# Shaping a minibinder against excinuclease ABC subunit A

The target is excinuclease ABC subunit A from an unclassified Campylobacter, possibly just one domain: MKKFLSIVAALAVCANFAFAKNEVKKFSISKALSDPAVKSVLDPSVKLSFGKKGGGKKITGLISSNKKANKVGKSEEEACFRAFASAMISFQERAKREGGNKAVNLSSYYYKHEFVSDKEFECGIGNIMVGVTFRGYIAK

The starting minibinder has 90 residues: NDFEDVLEELYEELFLFVPDDEEAEEFMRQFMQSFRRFRAAARRSGLDRFLSEEQLLRIFFIAFASRFFDRQFDEALRRRRRRRRRRRRR

Predicted structure:
Amino acid sequence: MKKFLSIVAALAVCANFAFAKNEVKKFSISKALSDPAVKSVLDPSVKLSFGKKGGGKKITGLISSNKKANKVGKSEEEACFRAFASAMISFQERAKREGGNKAVNLSSYYYKHEFVSDKEFECGIGNIMVGVTFRGYIAK
Amino acid sequence: NDFEDVLEELYEELFLFVPDDEEAEEFMRQFMQSFRRFRAAARRSGLDRFLSEEQLLRIFFIAFASRFFDRQFDEALRRRRRRRRRRRRR
Repeated sequence: MKKFLSIVAALAVCANFAFAKNEVKKFSISKALSDPAVKSVLDPSVKLSFGKKGGGKKITGLISSNKKANKVGKSEEEACFRAFASAMISFQERAKREGGNKAVNLSSYYYKHEFVSDKEFECGIGNIMVGVTFRGYIAK
Repeated sequence: NDFEDVLEELYEELFLFVPDDEEAEEFMRQFMQSFRRFRAAARRSGLDRFLSEEQLLRIFFIAFASRFFDRQFDEALRRRRRRRRRRRRR
């Protein structure tokens, strides 16, 4: 009886604080690419180039990728790096499908706000989740 | 209506970053199906006497969303490991 009521009280406290939150923060691309978890899911055979960087012939139009990650139990940086990795996987898989070998001019496009940088990316911070949006081209 | 207001809030959290996201649409479909089962179980156990339907919705959304997106990442890792193993064996 007491244990059940204590569990119910804890759940009630948790249930009353979850409200939407939207804050945009910037994170280092080089730090994300060096992170062990990110490195473990990326394919080094498909090059990723950010900002105004990237050569080759574009073989697609502009592509977008939007990815989310769980923030619960993680730092904002860890969660945003996971979302970043998921977006990069999306571009790498698209590159393979299109017969290209790189994704170029990768830039943040969070909530339709373009942020062109070869050093940082934008990540939206919610209460439960984080999200990134990238745009770029597949090239060969 | 408190329940519908909370659903709108959770929908905004999920779609705040990207409107018209097909992944978010699939998430919501799976979420609502699983929530119906959770709500039924909560009613059978009497938990609904202590927590409102909107409180149950919030609790379940937090738990479901965190697990859903962690599984997504873990699945991507497993897929990448399989492809690397196949290349090494060739």

The site combines nonpolar target residues, including V41, I128 and M129, with charged ones, including D43, K67, K68 and R82. The binder meets it mainly through helix 3, with help from helix 1 and the loop leading into helix 2. All structures and outcomes here are computed, not measured in experiments.

## The first loop and helix 3

Q: What happens with L14N in helix 1, F17P in the first loop and F73Y in helix 3?

A: Predicted affinity decreases sharply. The polar N14 loses leucine's packing against target K68 and M129, and the binder shifts, although Y73 still meets target V41 and R82. Lost hydrophobic contact may contribute, but the trial cannot separate the mutations.

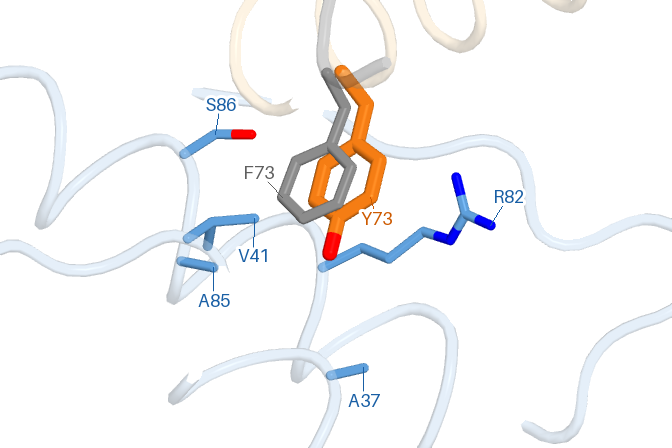
F73Y near target V41 and R82, with the old binder overlaid on the new pose, the old side chain gray, the new orange and target residues blue. Throughout, dashed lines are the polar contacts of just the one model drawn; the text counts only contacts that most of the models share.

Q: How about P19E in the loop, E23D in helix 2 and R80A in helix 3?

A: Predicted affinity increases, making this the current lead. D23 preserves the salt bridge to target K67, while E19 grazes target N66 and K112. A80 keeps only target V41 of arginine's partners, but in the shifted pose binder R83 takes over target L42 and D43, which may compensate.

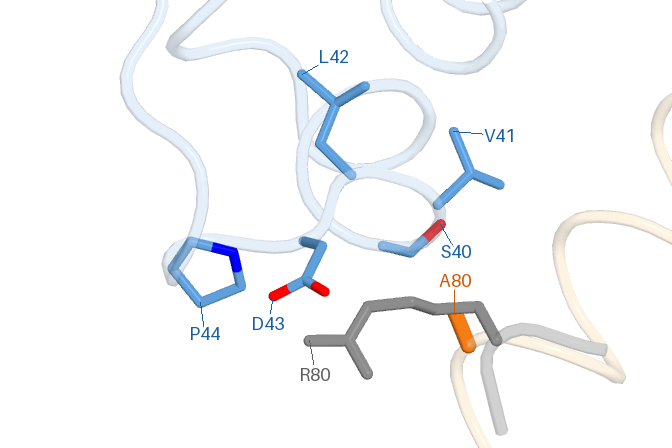
R80A beside target V41, L42 and D43.

Q: What do the loop mutations F17P and V18D do?

A: They increase predicted affinity and are carried forward. Neither new residue holds a steady contact, and valine's packing on target N66 disappears. The benefit may be indirect, since binder E13 and F61 now rest against target F19.

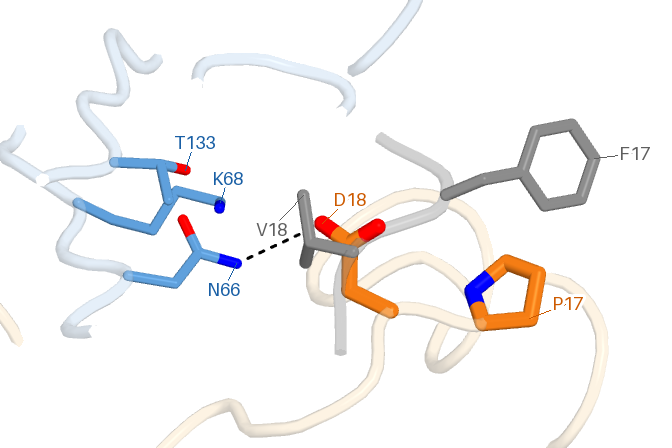
V18D and F17P with target N66, K68 and T133.

## Along the face of helix 3

Q: What if the loop mutations E22R and L51Q accompany F73E?

A: A large decrease in predicted affinity follows. R22 loses glutamate's hydrogen bonds to target S65 and S90 and its salt bridge to target K67, while Q51 leaves target V8. E73 pairs with target R82 but gives up target A37 and V41, suggesting that one new salt bridge cannot repay these losses.

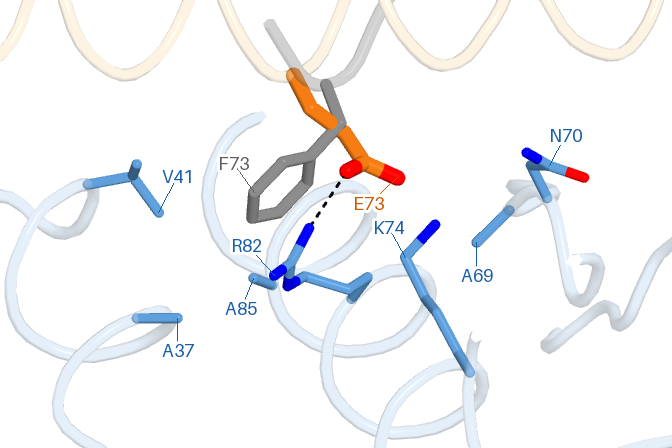
F73E among target A37, V41 and R82.

Q: How does E13S in helix 1 fare with A65L and R84F in helix 3?

A: Predicted affinity drops steeply. Binder positions 13 and 65 both lose target F19, and phenylalanine cannot reproduce arginine's hydrogen bond to the backbone of target S40. The pose also moves, so the cause is hard to locate.

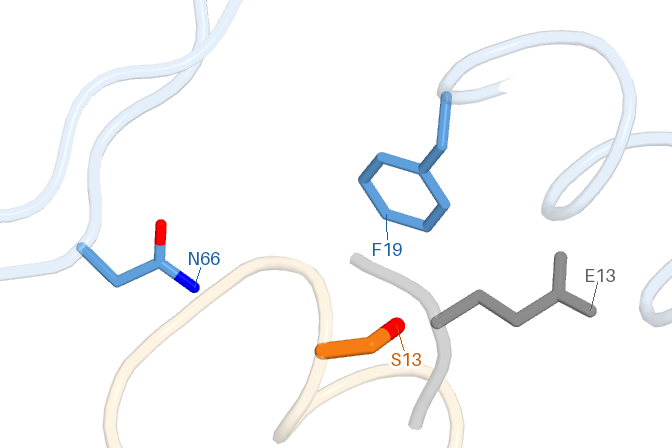
E13S near target F19 and N66, with the old binder overlaid on the new pose.

Q: What comes of Q72R and R83K, both in helix 3?

A: Predicted affinity decreases greatly. R72 loses glutamine's faint contacts, and K83 keeps neither the salt bridge to target D43 nor the hydrogen bond to the backbone of target L42. Lysine retains the charge, so arginine's reach and multiple hydrogen-bond donors may matter.

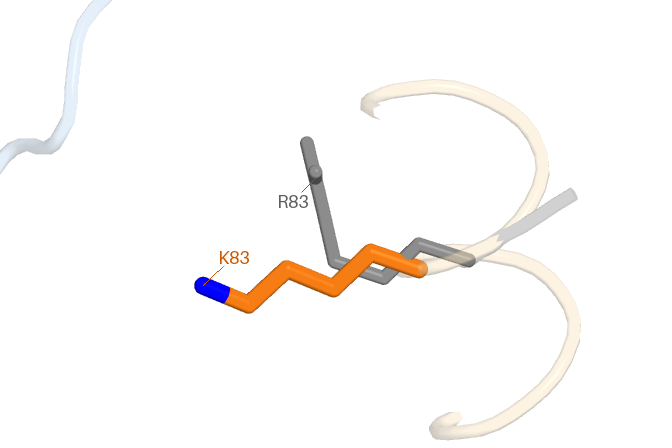
R83K, with the old binder overlaid on the new pose.

Q: And S66P, R67G and F69W, in the middle of that helix?

A: Predicted affinity is about unchanged. P66 loses serine's hydrogen bond to target N70 but adds packing on target I128 and M129. W69 keeps target K68 and M129, and binder R67 has no steady contact to lose. Proline and glycine usually weaken helices, so gains and costs may cancel. The current lead stays.

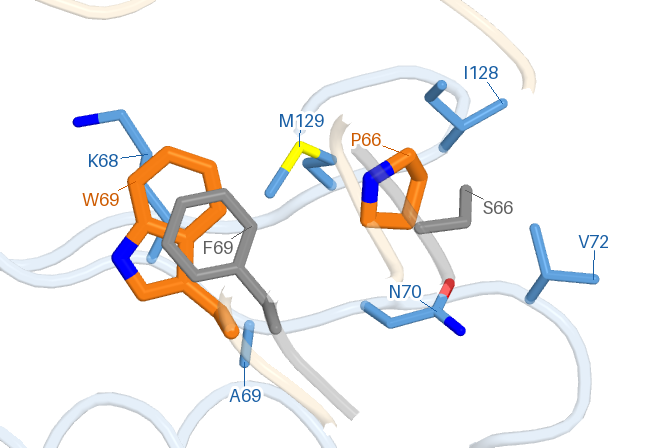
F69W and S66P with target K68, N70, I128 and M129.

Q: What is the effect of the aromatic mutations E22Y and F73W?

A: Predicted affinity decreases. W73 keeps phenylalanine's partners and adds target A85, whereas Y22 loses target S65, K67 and S90. This points toward the missing loop glutamate, without clearing the larger ring.

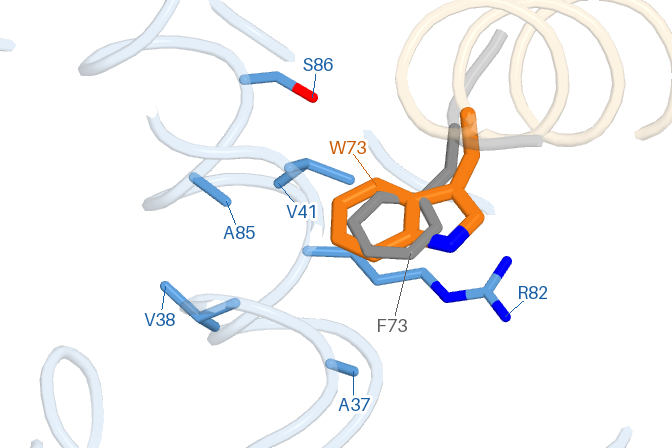
F73W among target A37, V41, R82 and A85.

Q: How does helix 3 respond to R58Y, S66N and F73L?

A: Predicted affinity falls sharply. In the current lead, R58 only brushes the target, S66 hydrogen-bonds to target N70, and F73 lies against target A37, V41 and R82. The variant cannot be placed reliably, so its contacts offer no explanation.

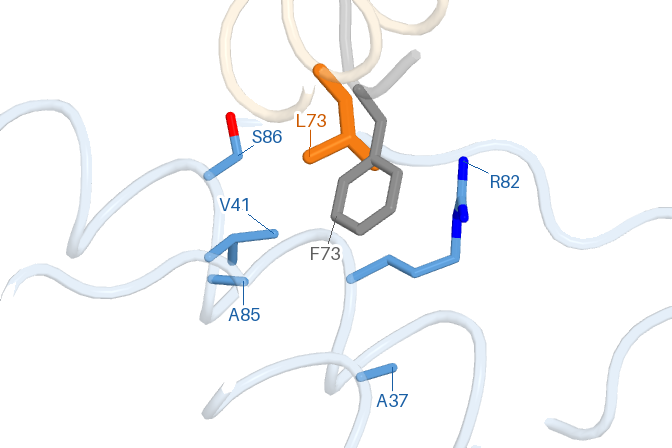
F73L with target A37, V41 and R82.

Q: What about Q72H, A80N and R83V, farther along the helix?

A: The decrease in predicted affinity is large. N80 trades target V41 for a hydrogen bond to the backbone of target S40, while H72 and V83 find no steady partner. As with R83K, losing the links to target L42 and D43 is a plausible cause.

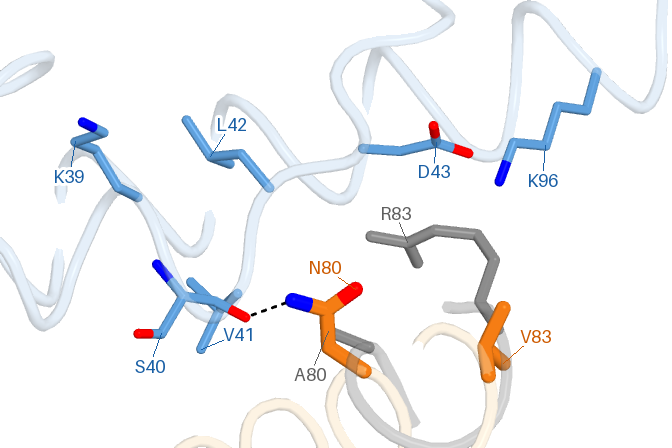
A80N and R83V near target S40, L42 and D43.

## The loops and their neighboring helices

Q: What follows from L16P and L51F in the loops, with S66V in helix 3?

A: Predicted affinity increases, and all three enter the current lead. V66 touches target N70 without serine's hydrogen bond, P16 has less contact with target Y111, and F51 loses target V8. These changes do not explain the gain, though a new hydrogen bond from binder E19 to target N66 may help.

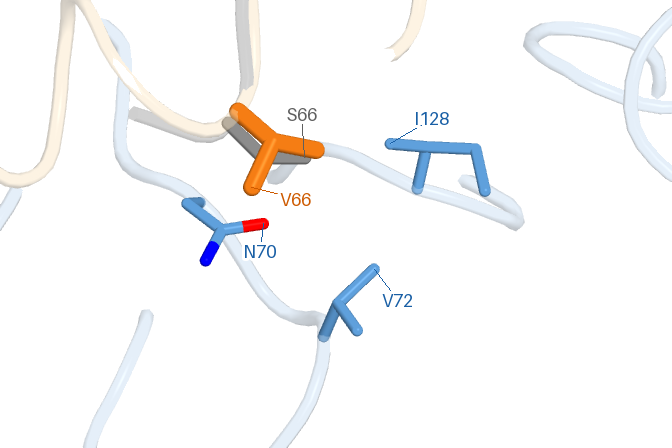
S66V beside target N70, V72 and I128.

Q: What if L14N and F73Y return, now with L77A in helix 3?

A: Predicted affinity decreases strongly. In a shifted pose, N14 exchanges packing on target F19 and K68 for backbone hydrogen bonds to target N127, I128 and M129. Y73 loses target A37 and V41, and A77 loses target S40. The new bonds apparently cannot offset the lost contacts.

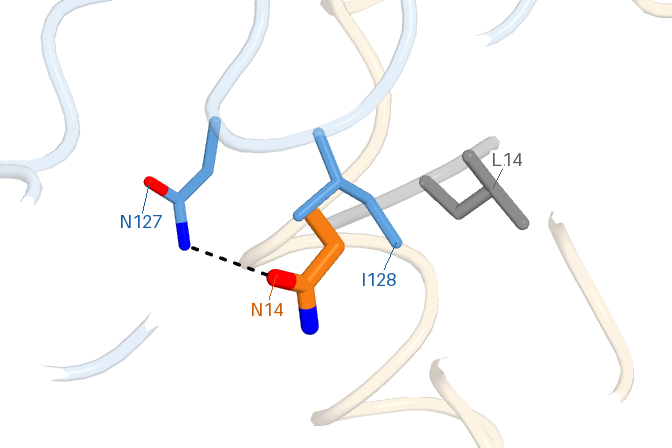
L14N near target N127 and I128, with the old binder overlaid on the new pose.

Q: How do I59K and R87E, toward opposite ends of helix 3, fare?

A: Predicted affinity holds roughly steady, and neither is kept. K59 skims the target where isoleucine has no steady contact. E87 loses the bonds to target D43 and S45 and puts a negative charge near that aspartate, but ending arginine's repulsion with target K96 may compensate.

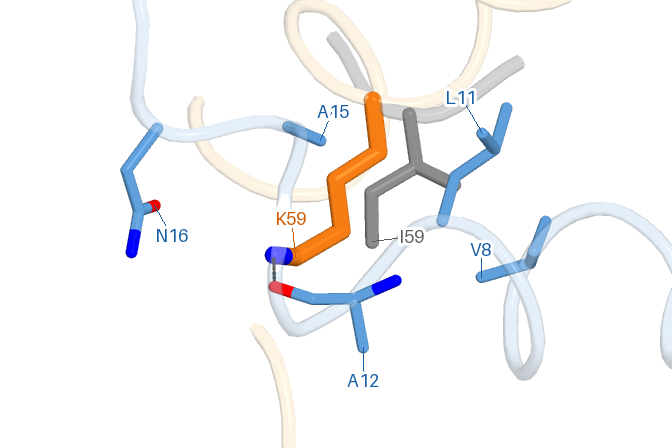
I59K near target V8, L11, A12 and A15.

Q: What does E22R do alongside D70P and L77E in helix 3?

A: Predicted affinity falls steeply, and no dependable pose emerges. The mutations remove glutamate's hydrogen-bonding group near target S65 and S90, the aspartate bridging target K74 and R82, and the leucine against target V41. Any could matter, as could proline's strain on the helix.

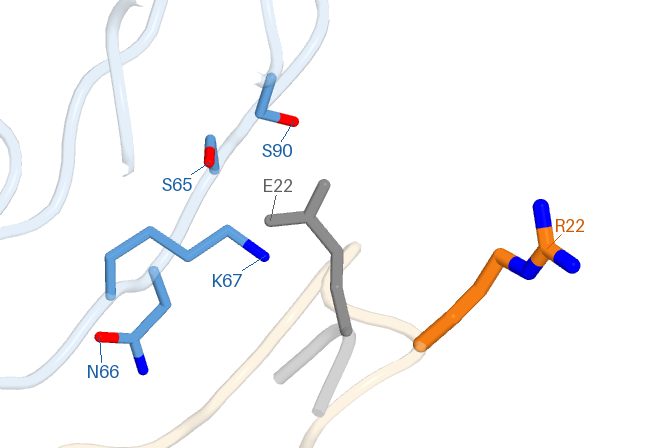
E22R with target S65, K67 and S90.

Q: And if D23E in helix 2 joins F73Y and L77A?

A: There is a large decrease in predicted affinity. E23 still pairs with target K67, but Y73 loses target A37, A77 scarcely reaches target V41, and the binder shifts. Poorer packing on this nonpolar patch is a likely contributor.

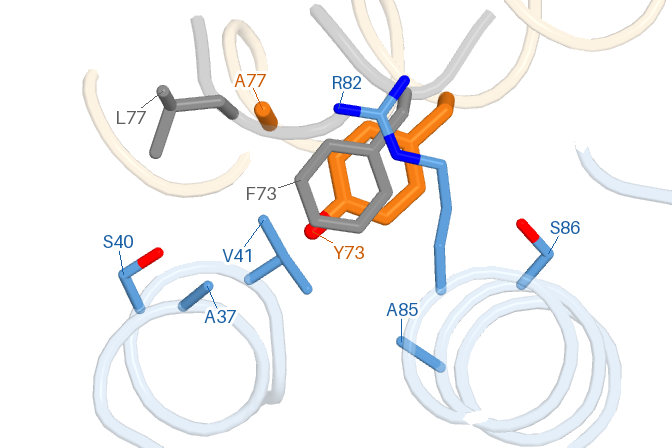
F73Y and L77A near target A37, S40, V41 and R82.

Q: What happens with D70Y and R87N in helix 3?

A: Predicted affinity decreases sharply, and the pose is too uncertain to read. Neutral tyrosine cannot replace aspartate's salt bridges to target K74 and R82. Since the trial containing R87E changes little, D70Y is the stronger suspect.

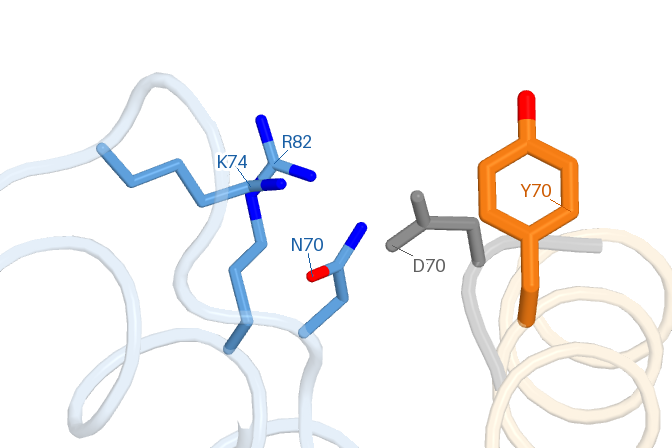
D70Y with target N70, K74 and R82.

## The whole interface

The best design carries L16P, F17P, V18D, P19E, E23D, L51F, S66V and R80A, and its predicted affinity is far above that of the start: NDFEDVLEELYEELFPPDEDDEDAEEFMRQFMQSFRRFRAAARRSGLDRFFSEEQLLRIFFIAFAVRFFDRQFDEALRRARRRRRRRRRR

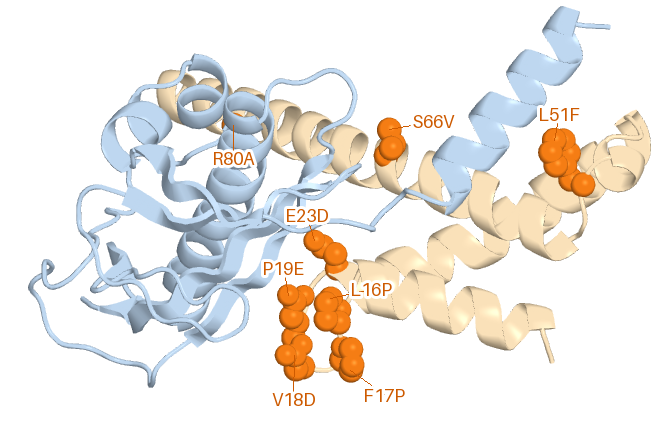
The final complex, with the target pale blue, the binder pale orange and mutated side chains as orange spheres.

The predictions favor a helix 3 with hydrophobic F69 against target K68, A69 and M129, and F73 and L77 around target V41. They also favor acidic D70 facing target K74 and R82, and arginines at 83 and 84 reaching target D43 and the nearby backbone. In the first loop and helix 2, acidic residues at 19, 21, 22 and 23 suit the target's polar, lysine-bearing strand from S65 to K68, while binder L14 supplies packing beside them.

Changes to avoid, by these predictions, include replacing binder E22, D70, F73 or R83, making L14 polar, and shrinking or charging L77. Every trial combines mutations, so each of these preferences remains an inference.